# Side-chain swaps in a minibinder against a bacterial VOC family protein

The target is a bacterial VOC family protein.

Target sequence: MGDAIGTVGAVVINVADYEAEKAFWGAFLGTGILREFPGICWFEPQHEGGVCVALQQSDAPGDTGGRVHLDTGVADIAEARARIEELGGSHVEDHEIMGFRWAIMADPEGNRFCIASGEG

Starting binder sequence: MSEEEKRENRKMRFFLLHILGFIATTGPKSPSEIKRMIAQLEAIEEVVKSPKLKKRVRSIIEYLKAQL

This is the structural model for those sequences.
Amino acid sequence: MGDAIGTVGAVVINVADYEAEKAFWGAFLGTGILREFPGICWFEPQHEGGVCVALQQSDAPGDTGGRVHLDTGVADIAEARARIEELGGSHVEDHEIMGFRWAIMADPEGNRFCIASGEG
Amino acid sequence: MSEEEKRENRKMRFFLLHILGFIATTGPKSPSEIKRMIAQLEAIEEVVKSPKLKKRVRSIIEYLKAQL
């Protein structure tokens, strides 16, 4: 039960027309905005413990990184990477900026997703 | 640190990691996208309460400015 590799924190939708998409998803989800900054927002989860839907403005949604992706949390990036690769996934690249570390992984079909450690 | 401060720090880290995920996509970002990300981070910097986290956000901003 508690042996998951990771936990989904957000479903990120990359959008070109940010205001129109914010209006659409706000109406569809029926929730308020948890937080908003220029060109990005997170909607309140629809229920306690739920994942956040997030919108991020992009000049070319659907290019590198895909139109929709999952941001996930893992306990340890190296350990998670090894387990993902055992399952047929693959590593795309690592990133580290000022102590924030994350990796881009792909599932066996090549769908990219992010893994990050909460230990920062 | 109070429970409220701990919760706020976790929220800010959550938001930062999602913004940084856009940086992590493979491929170039347009100058307008980089400028938008800088604006997002500057807005976060203004509301972050932790001095340590605020400094980290500023460092990321400077990193992105160097990409322009």

All structures and effects described here are computed predictions, and none has been verified by measurement.

## I44L

Modelling I44L suggests better binding to the target. Both side chains pack against the target's F37 from the binder's second helix, but leucine branches farther from the backbone, which may give a better fit. The binder's I19 now reaches F37 too, while its L53 and R56 lose contacts with the target's F100 and M98, respectively. This variant becomes the baseline.

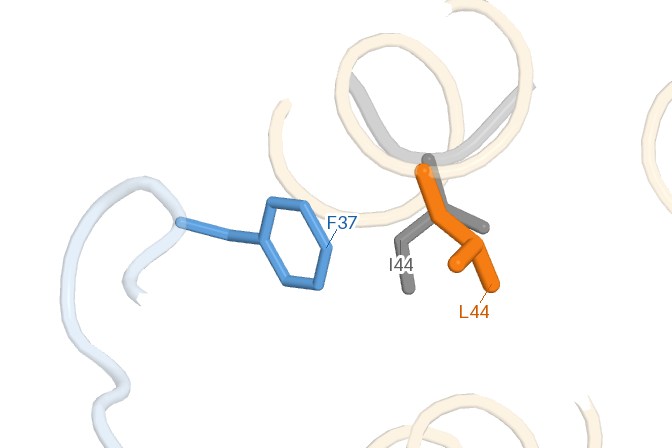
I44L beside the target's F37, with the old side chain in gray, the new one in orange and target residues in blue. Throughout, dashed lines are the polar contacts of just the one model drawn; the description keeps to bonds found in a majority of the models.

## R56A

With R56A, predicted binding stays about level with the baseline. In the third helix, arginine lies against the target's F100 and hydrogen-bonds to the backbone of G120. Alanine keeps only the packing, and the binder's R13 and L53 also settle against F100, perhaps compensating. The baseline keeps R56.

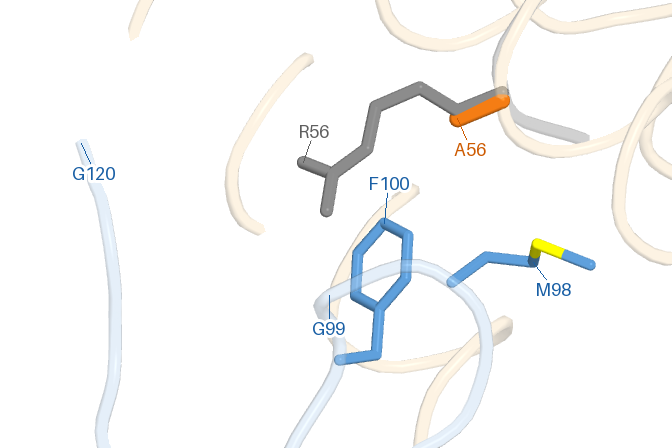
R56A near the target's M98, G99, F100 and G120.

## F22Y and A43G

Per the model, F22Y with A43G probably leaves recognition of the target intact. In the first helix, F22 rests on the target's Q56 and S58, whereas tyrosine only grazes H69. Glycine gives up most of alanine's contact with the target's F37. New packing by the binder's L17 and V47 may offset these and other losses. Neither swap is kept.

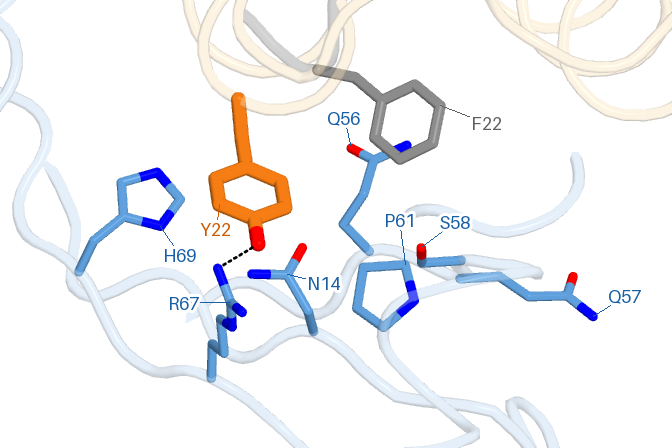
F22Y among the target's N14, Q56, Q57, S58, R67 and H69.

## L44M

If L44M is engineered into the binder, the target is expected to find it an equally good partner. Methionine packs on the target's F37 as leucine does. Both are hydrophobic and unbranched at the beta carbon, which may be what suits this spot. Leucine stays.

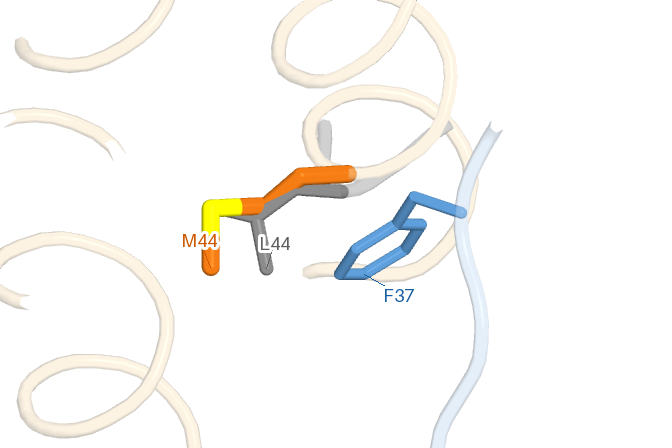
L44M next to the target's F37.

## A24Y and T25I

Against the target, A24Y with T25I makes for an essentially unchanged binder in the model. Both sit in the first helix. Tyrosine retains alanine's contacts with the target's H95 and W102 and trades I104 for I97. Isoleucine extends threonine's packing on the target's H69 to I104, R112, F113 and C114, and its backbone hydrogen-bonds to that of G65. Touching more of the target brings no predicted gain here, and the pair is set aside.

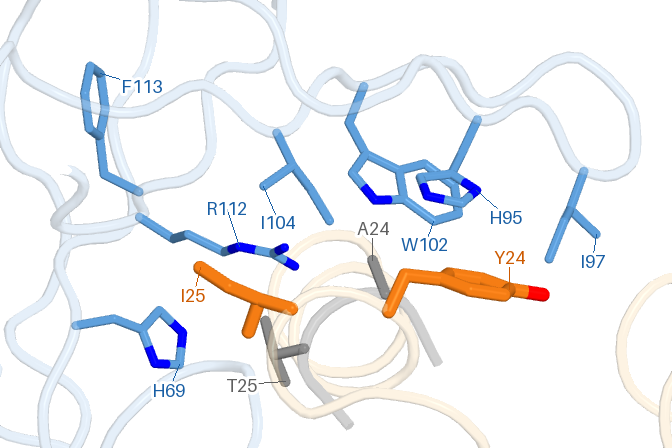
A24Y and T25I near the target's H69, H95, I97, W102, I104, R112 and F113.

## F15W

If F15W is introduced, binding is predicted to weaken. From the first helix, phenylalanine packs against the target's L34, R35 and W42. Tryptophan keeps R35 and W42 but exchanges L34 for F37. Its larger double ring may fit this patch awkwardly, although the contacts alone do not show why. F15 is retained.

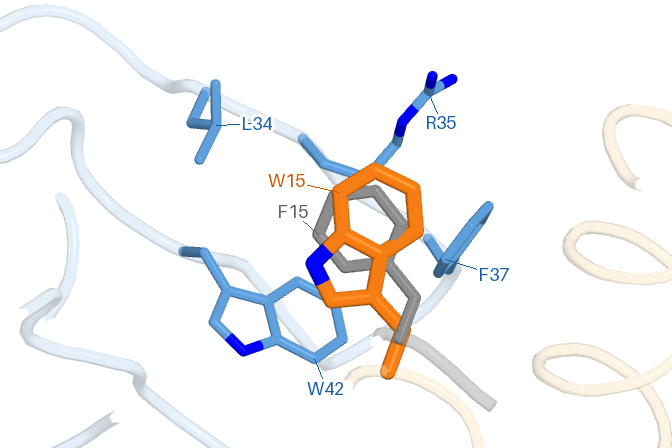
F15W with the target's L34, R35, F37 and W42.

## R56S

Modelling R56S suggests unchanged binding. Like alanine, serine still touches the target's F100 and gives up the hydrogen bond to G120. Two small residues now do as well as arginine, so its length and charge appear dispensable. The baseline is unaltered.

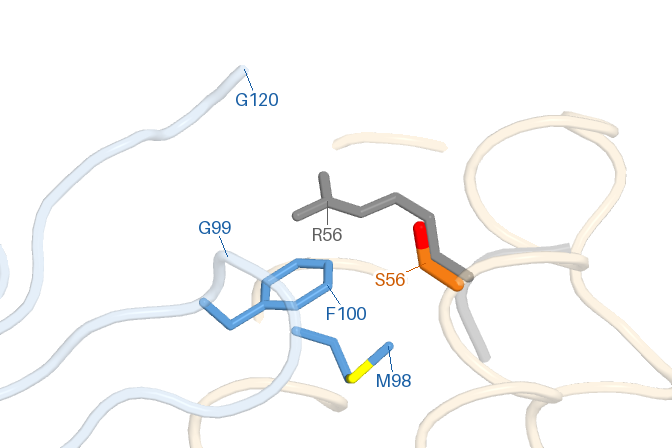
R56S near the target's M98, G99, F100 and G120.

## F14T and E33Y

With F14T and E33Y, predicted binding deteriorates. In the baseline, F14 in the first helix packs on the target's G9 and W42, while E33 in the second lies against D59 and hydrogen-bonds to its backbone. The model cannot place the variant reliably, so its contacts are unknown. Losing an aromatic ring beside W42 or disturbing the polar contact could each be responsible. Both swaps are dropped.

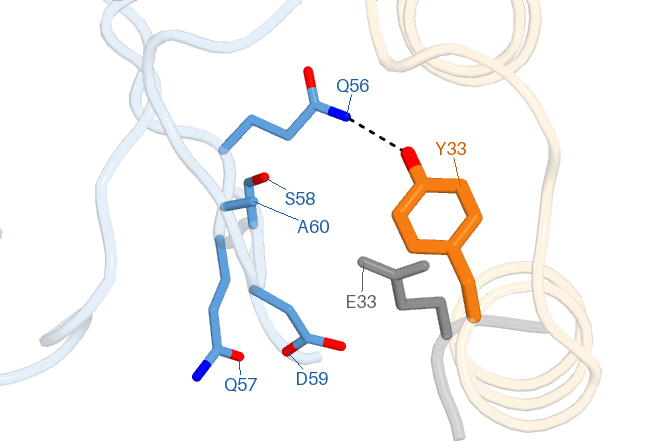
E33Y beside the target's Q56, Q57, S58, D59 and A60.

## L16Y and L44I

Per the model, L16Y with L44I probably impairs recognition severely. The baseline's L16, in the first helix, packs on the target's F100, and its L44 on F37. Again no trustworthy arrangement emerges. L44I undoes the earlier gain, but the starting design docks with isoleucine there, so the bulkier, more polar tyrosine may well add to the damage. The pair is discarded.

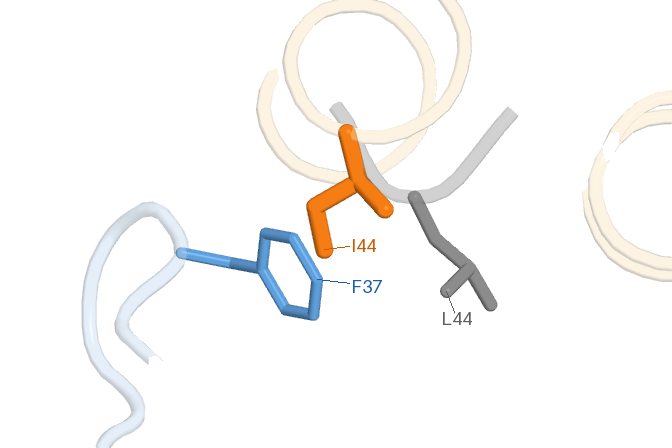
L44I by the target's F37, with the variant overlaid on the earlier design's pose.

## N9D

With N9D built in, the target is expected to hold the binder about as tightly as before. Neither residue at this first-helix position makes lasting contact with the target, which plausibly explains why the added charge matters little. The binder's R56 also loses its bond to the target's G120, without apparent cost. N9 stays.

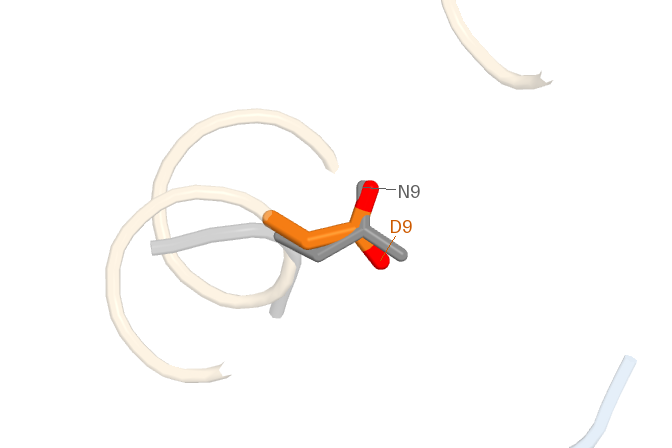
N9D, with no target residue near enough to be drawn.

## A39D

A39D makes for a binder of much the same predicted strength. Alanine in the second helix rests against the target's P38, and so does aspartate. The position seems to tolerate a charge without offering it a partner. The swap is not carried forward.

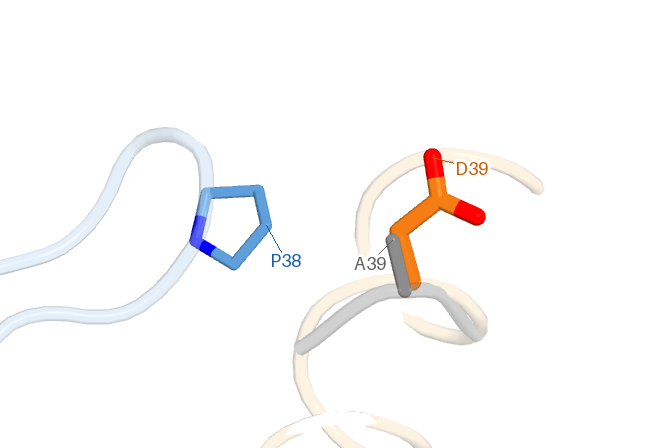
A39D against the target's P38.

## H18T and Y63I

If H18T and Y63I are introduced, binding is predicted to improve greatly. In the first helix, histidine packs on the target's A10, W42 and D71 and hydrogen-bonds to D71. The smaller threonine gives up A10 and D71 but both packs on W42 and hydrogen-bonds to it, while its backbone bonds to the target's Q56. In the third helix, isoleucine keeps tyrosine's contact with the target's I97 and adds M98, whose backbone regains a hydrogen bond from the binder's R56.

Threonine may let the helix seat more closely, and isoleucine may better match the hydrophobic I97 and M98. Neither swap is tested alone, so the credit belongs to the pair. This variant becomes the baseline.

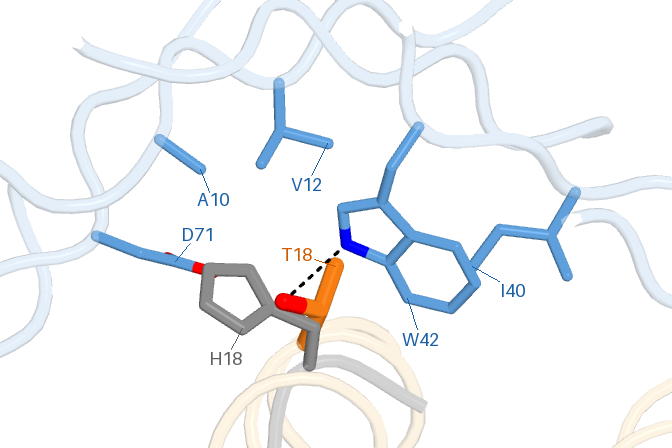
H18T among the target's A10, V12, I40, W42 and D71.

## T18Y and E33H

Modelling T18Y with E33H suggests much poorer binding. Tyrosine packs on the target's A10, W42 and D71, as histidine did, and forfeits threonine's hydrogen bonds to W42 and Q56. Histidine at 33 loses glutamate's hold on the target's S58 and D59, and the binder's F22 and S30 also let go of that loop. A ring at 18 may prop the helix away, but the loop losses could matter just as much. Neither swap is kept.

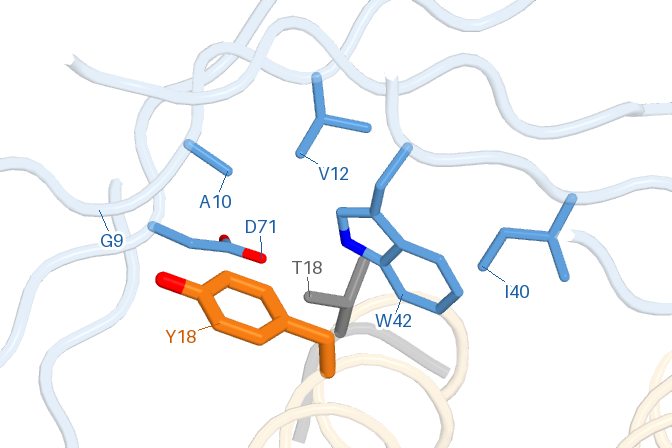
T18Y among the target's G9, A10, V12, I40, W42 and D71.

## L20Y and A43Y

With L20Y and A43Y, predicted binding falls far below the baseline. L20, in the first helix, normally packs against the target's I97 and W102, and A43, in the second, against F37. The variant has no dependable modelled position on the target. Crowding by either tyrosine is a reasonable guess, and both are dropped.

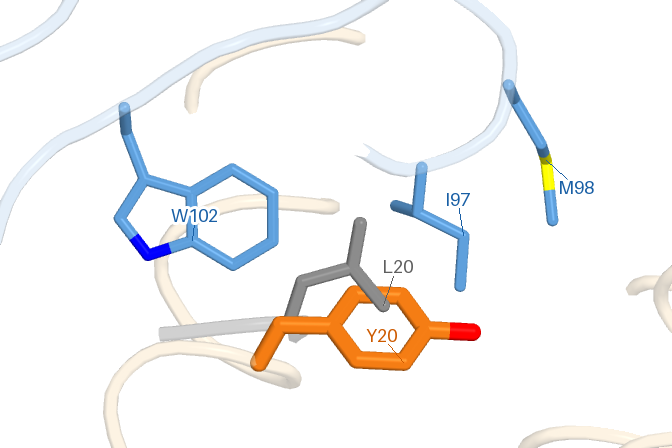
L20Y near the target's I97, M98 and W102.

## I19L

Per the model, I19L probably impairs recognition. Isoleucine in the first helix spans the target's F37 and W42. Leucine keeps W42 but shifts from F37 to I40, and the binder's T18 loses its backbone bond to the target's Q56. These side chains are isomers, so the difference likely comes from shape, with isoleucine better suited to bridging the two rings. I19 stays.

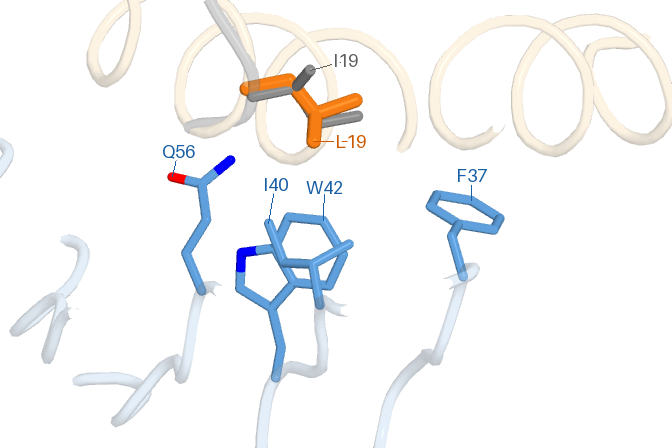
I19L with the target's F37, I40, W42 and Q56.

## S30R

If S30R is engineered in, the target is expected to find the binder a similar partner. Serine, in the loop after the first helix, hydrogen-bonds to the target's D59. Arginine might seem a natural match for that acid, yet it only brushes D59 and A60. The binder's S32 and R36 already engage D59, which may make the lost bond expendable. Serine is retained.

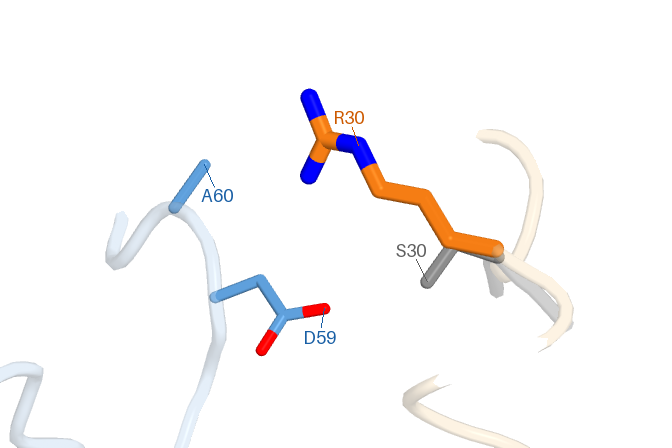
S30R beside the target's D59 and A60.

## F22Y and T25I

Together, F22Y and T25I make for a worse binder in the model. Tyrosine leaves the target's Q56 and S58 and has only slight contact with N14. Isoleucine exchanges the target's H69 for G65, I104 and R112. Each swap appeared in a neutral pair on the previous baseline, so the cost may depend on their combination or on the changed background. The contacts do not settle which, and the baseline stands.

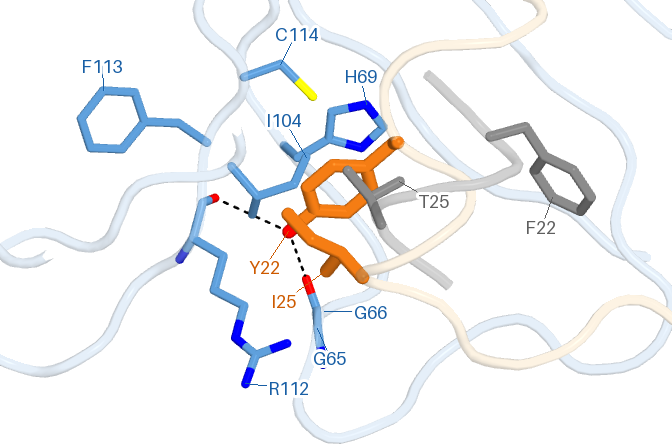
F22Y and T25I with the target's G65, G66, H69, I104, R112, F113 and C114.

## F15L

If F15L is introduced, binding is predicted to stay about the same. Leucine packs on the target's R35 and W42 but no longer reaches L34. The binder's K11 comes near the like-charged R35, and its T18 loses the bond to Q56, without evident penalty. Tryptophan also lost L34 and fared worse, which suggests that its bulk was the problem and that a ring is optional. The baseline keeps F15.

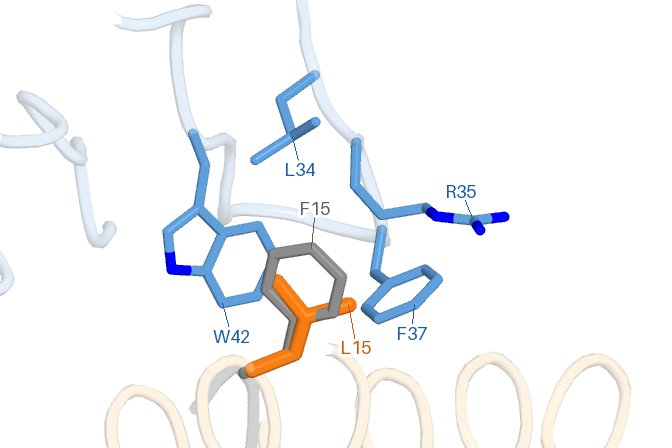
F15L with the target's L34, R35, F37 and W42.

## E33S and Q40Y

Modelling E33S with Q40Y suggests poorer binding. Both lie in the second helix. Serine cannot sustain glutamate's contacts with the target's S58 and D59. Glutamine packs on the target's F37 and I40 and bonds to the backbone of P38, whereas tyrosine packs on G39 and I40 and bonds to the backbones of G39 and Q57. The binder's T18, I19 and F22 also lose contacts, so the new bonds apparently fail to repay the wider disturbance. Neither swap can be blamed alone, and neither is kept.

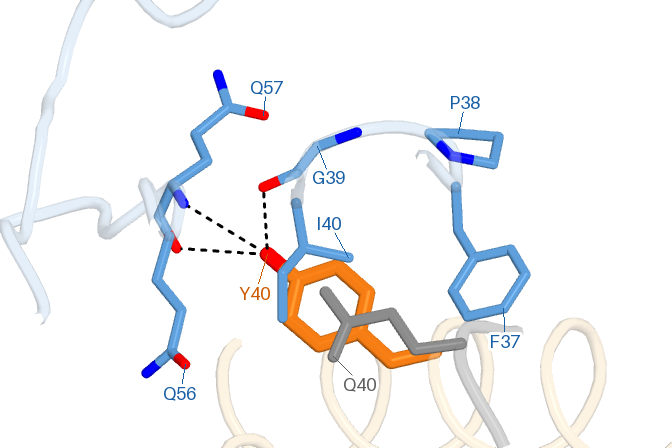
Q40Y among the target's F37, P38, G39, I40, Q56 and Q57.

## The final design

The best design carries H18T, I44L and Y63I. It is predicted to bind far better than the starting design, and the model is confident of its interface.

Final binder sequence: MSEEEKRENRKMRFFLLTILGFIATTGPKSPSEIKRMIAQLEALEEVVKSPKLKKRVRSIIEILKAQL

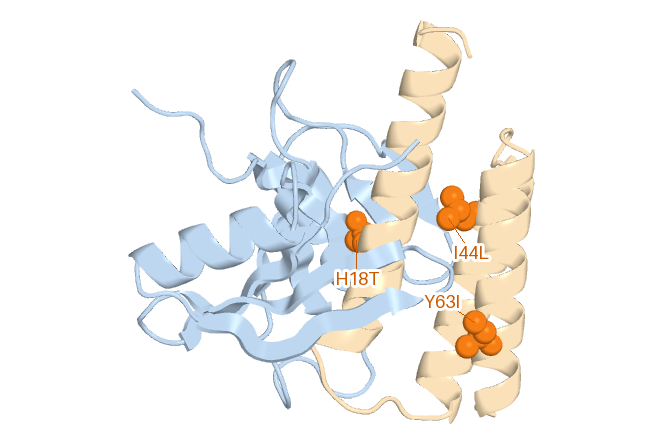
The whole final complex, with the target in pale blue, the binder in pale orange and the side chains that differ from the start as orange spheres.

## What this target wants from a binder

The predictions favor well-fitted hydrophobic side chains around the target's F37 and W42. On the binder, that means phenylalanine or leucine over tryptophan at 15, isoleucine over leucine at 19, and leucine or methionine over isoleucine at 44. F14 and the small A43 complete this patch. At 18, the small, hydrogen-bonding threonine is favored, with the caveat that its gain came together with isoleucine at 63.

The target's I97, M98, F100 and W102 form another hydrophobic surface, which the binder's aliphatic L16, L20, I60 and I63 cover in the model.

Along the target's Q56 to D59, the predictions favor keeping the binder's F22 and its polar S32, E33 and R36, with Q40 nearby on the backbone of the target's P38. Although E33 sits close to a like charge, every variant replacing it has weaker predicted binding. Each also carries a second swap, so this evidence is indirect.

Binder positions 9, 30, 39 and 56 appear tolerant of the swaps tried. The main thing to avoid is extra aromatic bulk in the closely packed middle of the interface: tryptophan at 15 is disfavored on its own, and tyrosine at 16, 18, 20 or 43 appears only in pairs with large predicted losses.